The binder covers a surface of EACC1, the effector-associated constant component from Streptomyces, where a β-strand lies beside an α-helix. The strand offers backbone groups for hydrogen bonding, the helix carries charged and polar side chains, and both contribute to a hydrophobic patch between them. All structures and binding outcomes described here are computational predictions, and none has been measured in an experiment.

The target sequence is: MDVKLFIEKESGEDSRDVIELADDLKAELGHSCEGEIDLLFEEAQPGTAPGKGPMAMAGALLVRLGESEGPVGLLRSLFSWLARTDRAVEISVNGVEMKLTRSTPEQQERIVQAVLERIAAGS

The starting design, a 64-residue minibinder, is: SIYMEVEKENGFWYFYFTTPDGDKVLIFFGADGKVVAPIWDKKVSLEEVDELEKRAEKYIKENN

Computed backbone of the complex, before any changes:
Amino acid sequence: MDVKLFIEKESGEDSRDVIELADDLKAELGHSCEGEIDLLFEEAQPGTAPGKGPMAMAGALLVRLGESEGPVGLLRSLFSWLARTDRAVEISVNGVEMKLTRSTPEQQERIVQAVLERIAAGS
Amino acid sequence: SIYMEVEKENGFWYFYFTTPDGDKVLIFFGADGKVVAPIWDKKVSLEEVDELEKRAEKYIKENN
């Protein structure tokens, strides 16, 4: 099961700032996920004027969950990271899209159940 | 027509929308009225998710 995560860029940040956050998020997720975690980003094309052209994909991660591994551990580690950093992360997994921010433990449980239910409906 | 289910618990608003095609859009709000977690089936466009978010915000304003 492939999970794509995109860290939302805040005003005044450049691609380097978001890449550093992605590396921090990768380290956080690595404690709970058994699958591979890769950084995904696109650099500005050579010869493009500074500040012109897309810098999309900076702050993107791909998590390849194991065959029997569900997304709950990933979500719990992500919630911990969001609480620490106060950031927003967009997530795409098995036809389900979401944007998560800092939330309470009660809301986290509702989000986990909703995500599991939607993923199961898509299978 | 879109089906809407609304829950309010401990000052938190939870919206569960179902489109005519059966796709889901879930929009959860914090106690401050800010969106905490939109969750939606990929088939639903971002434009429609944004429209449902505004509908939910209006509902809160009218019922709070």

The binder's fourth strand and the following loop, from Val36 to Lys42, pair with the target backbone between Gly95 and Thr101. The rest of its sheet faces the target helix, from Glu106 to Arg118. Every replacement is made in the binder, and each mutant is compared with the reference, the best design up to that point.

## Mutant 1: position 42

Serine in place of Lys42 scores level with the starting design, which remains the reference. This loop residue keeps its backbone hydrogen bond to target Gly95 and still rests against Gly95 and Glu97. Serine adds a hydrogen bond to the Gly95 backbone, without evident benefit.

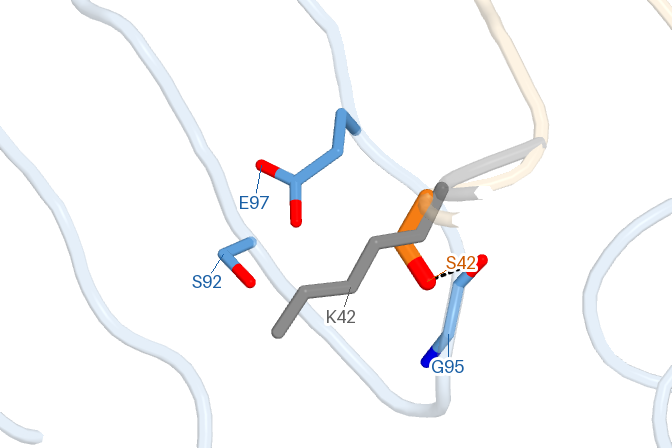
Serine (orange) in place of Lys42 (gray), with target Ser92, Gly95 and Glu97 (blue). Throughout, dashed lines are the polar contacts of just the one model drawn; the text goes by what most predictions agree on, which may be fewer bonds.

## Mutant 2: positions 26 and 36

Tyrosine in place of Leu26, together with isoleucine in place of Val36, is expected to help, and this mutant becomes the reference. Leu26, on the third strand, only grazes target Ala114. The longer tyrosine lies against target Ala114, Glu117 and Arg118 and hydrogen bonds to Glu117, a ring with a polar tip suiting this partly charged stretch of helix. Isoleucine reproduces valine's contacts with target Thr101 and Gln107. Tyrosine is therefore the likelier cause, although this mutant cannot separate the two.

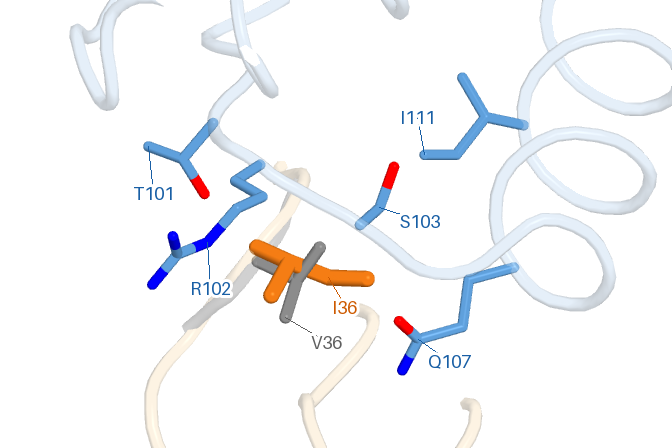
Isoleucine in place of Val36, near target Thr101, Gln107 and Ile111.

## Mutant 3: position 41

With glutamate in place of Asp41, the design scores below the reference, so aspartate stays. Either acid forms a salt bridge from the fourth strand to target Arg118, but binder Tyr26 now stops packing against target Glu117. The extra methylene may disturb the arrangement around Arg118, which Tyr26 also touches.

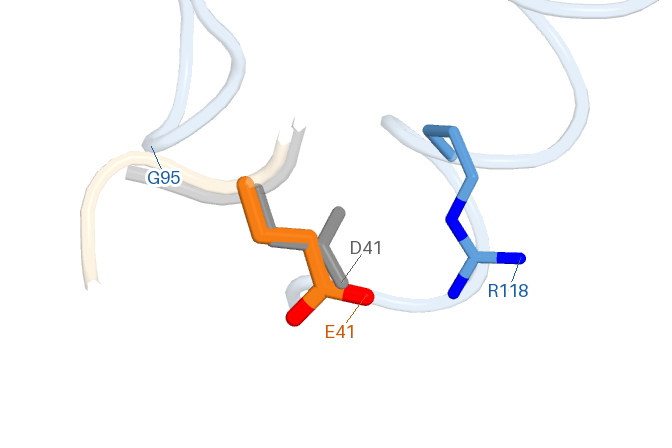
Glutamate in place of Asp41, with target Gly95 and Arg118.

## Mutant 4: position 12

Asparagine in place of Phe12 scores above the reference and is carried forward with Tyr26 and Ile36. On the second strand, phenylalanine leans on target Glu106 and Gln107, whereas asparagine both touches Gln107 and hydrogen bonds to it. An amide probably suits this polar end of the helix better than a nonpolar ring.

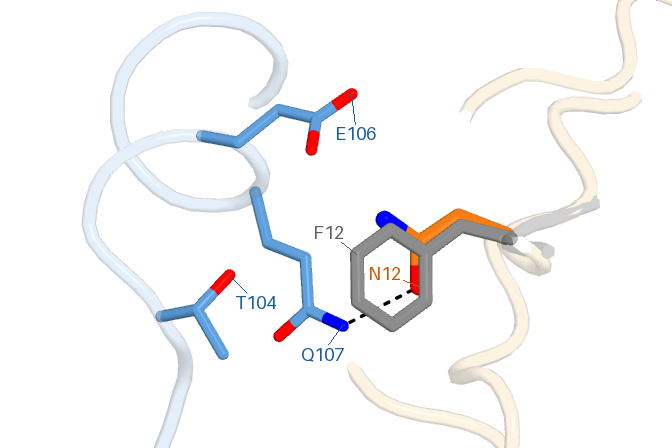
Asparagine in place of Phe12, beside target Thr104, Glu106 and Gln107.

## Mutant 5: position 42

Serine in place of Lys42, tried on the new reference, makes no appreciable difference and is not kept. The contacts with target Gly95 and Glu97 persist, again with an added hydrogen bond to Gly95. Binder Ile36 also recovers a backbone bond to target Thr101 that the reference lacks, apparently to little effect.

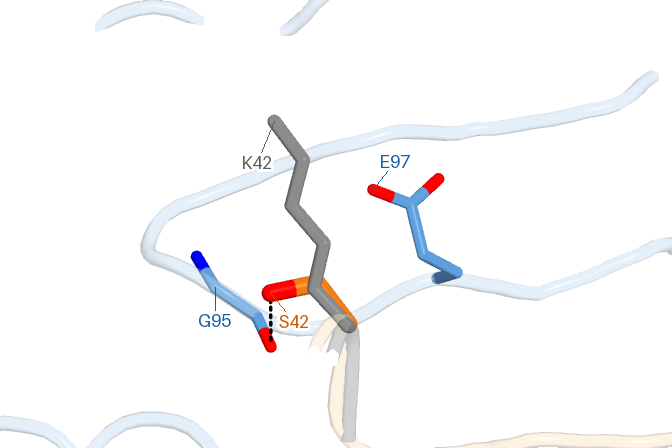
Serine in place of Lys42, next to target Gly95 and Glu97.

## Mutant 6: position 48

Threonine in place of Glu48 is expected neither to help nor to hurt, and the reference stands. The position lies in the binder's helix, where neither residue makes lasting contact with the target.

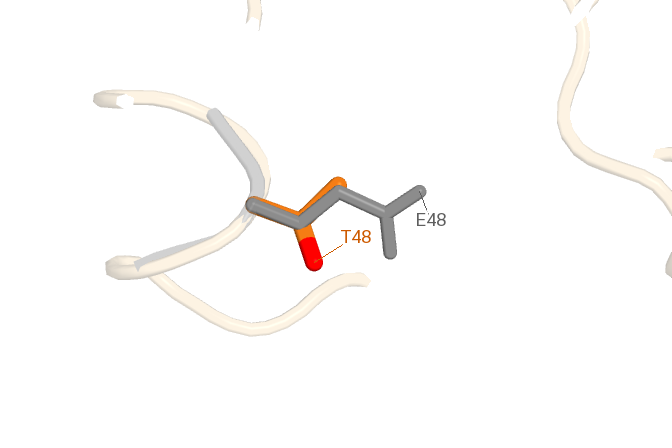
Threonine in place of Glu48, with no target residue close enough to show.

## Mutant 7: position 7

Glutamine in place of Glu7 scores about the same as the reference and is set aside. The salt bridge from the first strand to target Arg110 becomes a hydrogen bond. A neutral partner seems sufficient, perhaps because binder Glu9 still supplies a negative charge near that arginine.

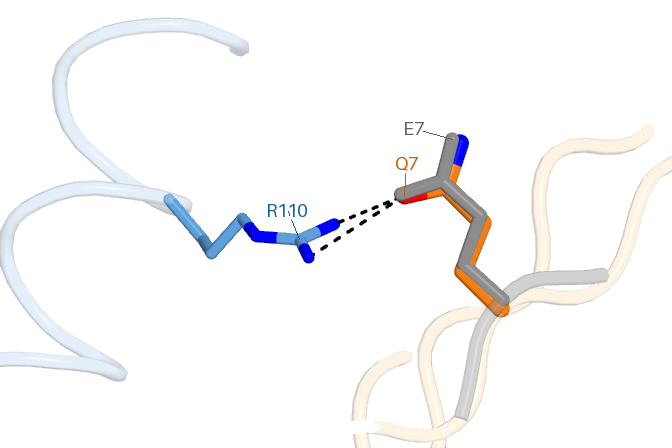
Glutamine in place of Glu7, with target Arg110.

## Mutant 8: position 10

Histidine in place of Asn10 leaves the prediction essentially unchanged, so asparagine is retained. From this loop, both residues touch target Glu106 and hydrogen bond to it, suggesting that an imidazole can do the work of the amide.

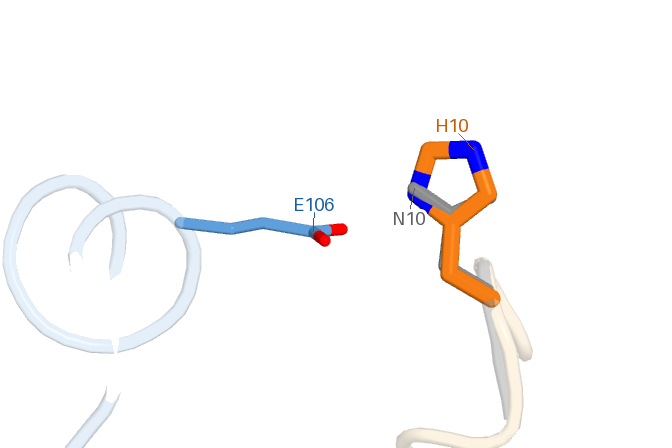
Histidine in place of Asn10, beside target Glu106.

## Mutant 9: position 2

Threonine in place of Ile2 scores on a par with the reference and is not adopted. Neither the hydrophobic nor the polar side chain steadily engages the target from this N-terminal loop.

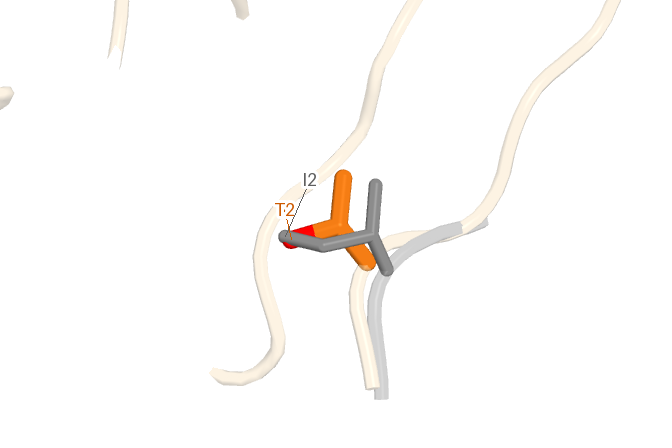
Threonine in place of Ile2, with no target residue in range.

## Mutant 10: positions 36 and 37

Glutamate in place of Ile36 and tyrosine in place of Ala37 are together expected to hurt severely, and both are rejected. In the reference, these fourth-strand residues lie against target Gln107 and Ile111, respectively. The mutant cannot be placed reliably on the target, so its contacts are unknown. Tyrosine may be too large for alanine's space, or the new charge may be poorly accommodated.

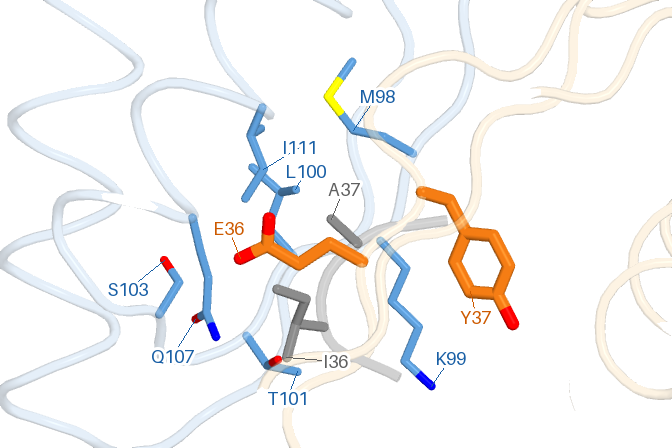
Glutamate in place of Ile36 and tyrosine in place of Ala37, overlaid on the reference pose near target Lys99, Thr101, Gln107 and Ile111.

## Mutant 11: position 40

Leucine in place of Trp40 scores far below the reference and is discarded. Tryptophan covers both Glu97 and Met98 on the target strand. Leucine preserves the backbone bond and packing with Glu97 but loses Met98, while binder Tyr26 loses its hydrogen bond and packing with target Glu117. Backbone pairing alone thus appears insufficient, and the broad indole may help to seat the whole sheet.

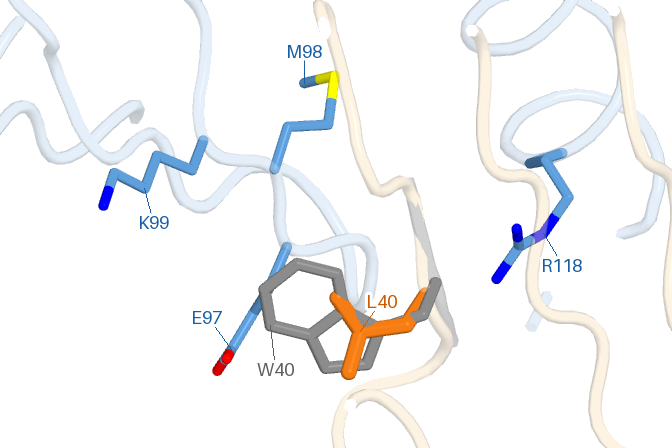
Leucine in place of Trp40, with target Glu97, Met98, Lys99 and Arg118.

## Mutant 12: positions 38 and 40

Combining glutamate in place of Pro38 with aspartate in place of Trp40 is expected to hurt greatly, and neither is kept. Pro38 normally rests on target Lys99 and pairs with its backbone, while Trp40 covers target Glu97 and Met98. No trustworthy arrangement emerges for the mutant. Losing the indole and bringing acids near Glu97 are plausible causes, but their shares cannot be assigned.

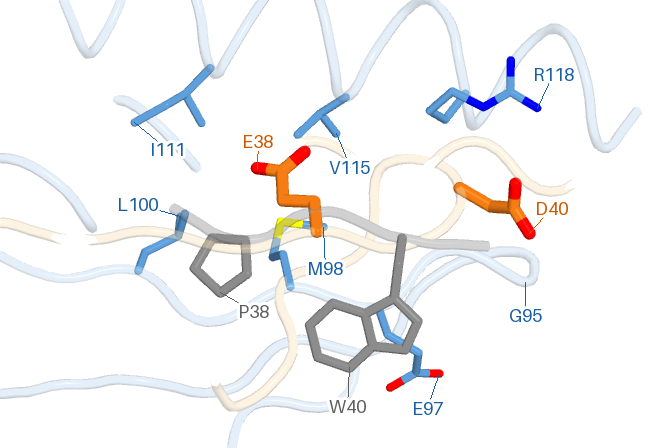
Glutamate in place of Pro38 and aspartate in place of Trp40, overlaid on the reference pose near target Glu97, Met98 and Leu100.

## Mutant 13: positions 37 and 39

With tyrosine in place of Ala37 and tryptophan in place of Ile39, the design scores far below the reference and is dropped. Originally both residues touch target Ile111, and Ile39 also meets target Met98. Those contacts vanish: Tyr37 pairs with the backbone of target Lys99, and Trp39 lies against target Val96, Val115 and Arg118.

Elsewhere, binder Asn10 loses its hold on target Glu106, and Asn12 its hydrogen bond to target Gln107. New packing of binder Tyr14 against those two residues, and a salt bridge from binder Lys34 to target Asp86, do not compensate. The added bulk seems to push the sheet out of register.

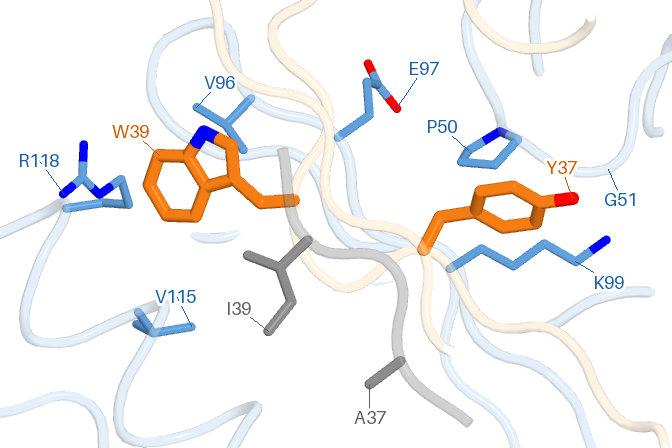
Tyrosine in place of Ala37 and tryptophan in place of Ile39, near target Val96, Lys99, Val115 and Arg118.

## Mutant 14: positions 37 and 38

Valine in place of Ala37, paired with glutamine in place of Pro38, scores far below the reference, which is retained. The original residues fit against target Ile111 and Lys99, respectively, but the mutant's position is too uncertain to interpret. A branched side chain may crowd Ile111, or removing proline may alter the shape of the pairing strand.

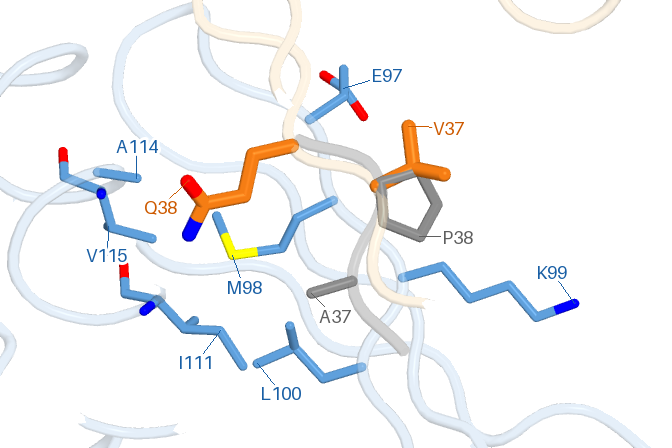
Valine in place of Ala37 and glutamine in place of Pro38, overlaid on the reference pose near target Met98, Lys99 and Ile111.

## Mutant 15: position 9

Lysine in place of Glu9 is predicted to be neutral and is not carried forward. Glutamate, on the first strand, forms a salt bridge with target Arg110 but sits near the like charge of target Glu106. Lysine gives up the bridge and has its own like-charge neighbor in Arg110. The contacts do not fully explain why this costs so little.

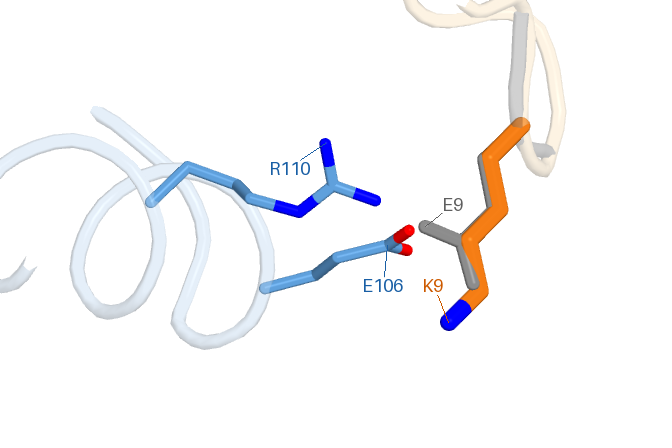
Lysine in place of Glu9, with target Glu106 and Arg110.

## Mutant 16: position 36

Valine in place of Ile36, a return to the starting residue, scores level with the reference, so isoleucine stays. Both lie against target Gln107, and valine restores the backbone bond to target Thr101. Their equivalence supports the inference that Tyr26 supplies the gain in mutant 2.

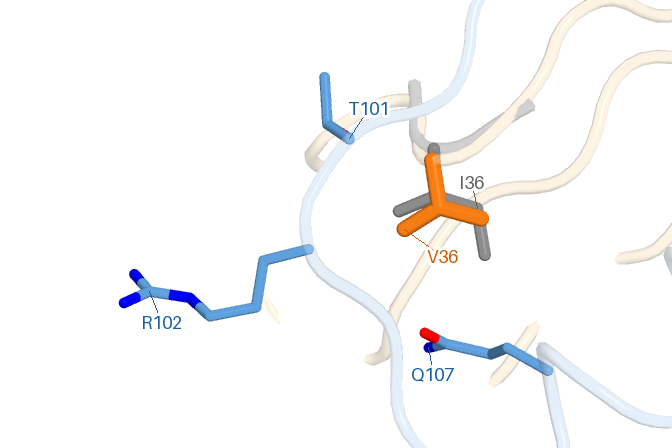
Valine in place of Ile36, beside target Thr101, Arg102 and Gln107.

## Mutant 17: positions 36 and 56

Valine in place of Ile36 with serine in place of Ala56 brings no clear change, and the reference holds. Valine keeps the contact with target Gln107 and adds hydrogen bonding to target Thr101, while binder Asn12 gains a bond to target Glu106. Position 56, in the binder's helix, has no persistent target contact with either residue. Once more, extra hydrogen bonds bring no predicted advantage.

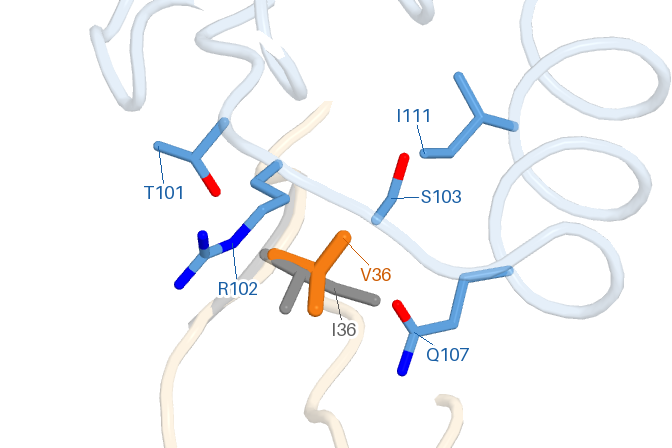
Valine in place of Ile36, near target Thr101, Gln107 and Ile111.

## Mutant 18: position 42

Histidine in place of Lys42 scores much like the reference and is not retained. Like serine, it preserves the contacts with target Gly95 and Glu97 and adds a hydrogen bond to the Gly95 backbone. The similar outcomes of such different side chains suggest that this position acts mainly through its backbone.

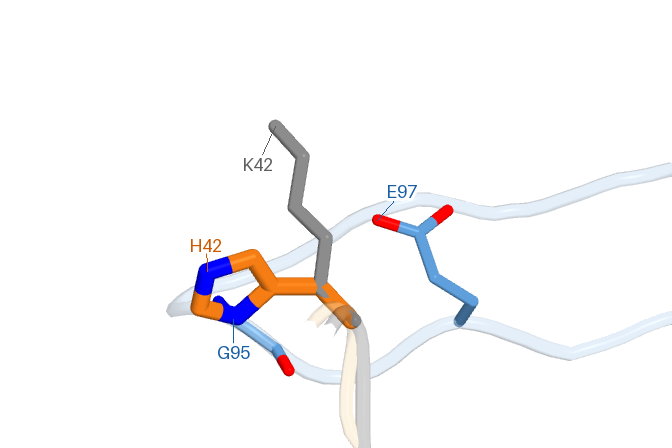
Histidine in place of Lys42, with target Gly95 and Glu97.

## The resulting design and the target's preferences

The best design overall is mutant 4, which carries Asn12, Tyr26 and Ile36. It scores far above the starting design, and its interface is predicted with confidence.

Its sequence is: SIYMEVEKENGNWYFYFTTPDGDKVYIFFGADGKVIAPIWDKKVSLEEVDELEKRAEKYIKENN

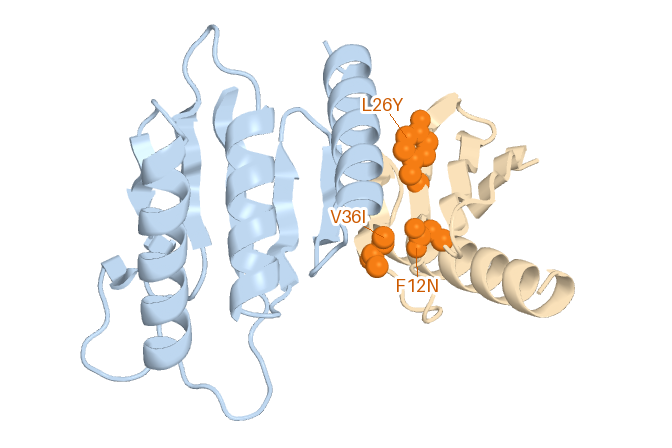
The final complex, with the target in pale blue, the binder in pale orange and the side chains that differ from the start as orange spheres.

The predictions favor a binder whose fourth strand pairs with the target strand and fits closely against target Met98 and Ile111. That means a small alanine at position 37, proline at 38, an aliphatic isoleucine at 39 and a broad tryptophan at 40. Only Trp40 is tested alone, so the case for the other three rests on paired replacements.

Against the target helix, they favor side chains that combine fit with polar bonding: tyrosine at 26 for target Ala114, Glu117 and Arg118, asparagine at 12 for target Gln107, and the short aspartate at 41 for target Arg118. Binder positions 7, 9, 10, 36 and 42 tolerate the alternatives tried, as do 2, 48 and 56 outside the interface. The changes to avoid, on these predictions, are lengthening the acid at 41, shrinking the aromatic residue at 40, and introducing bulk or charge across positions 37 to 39.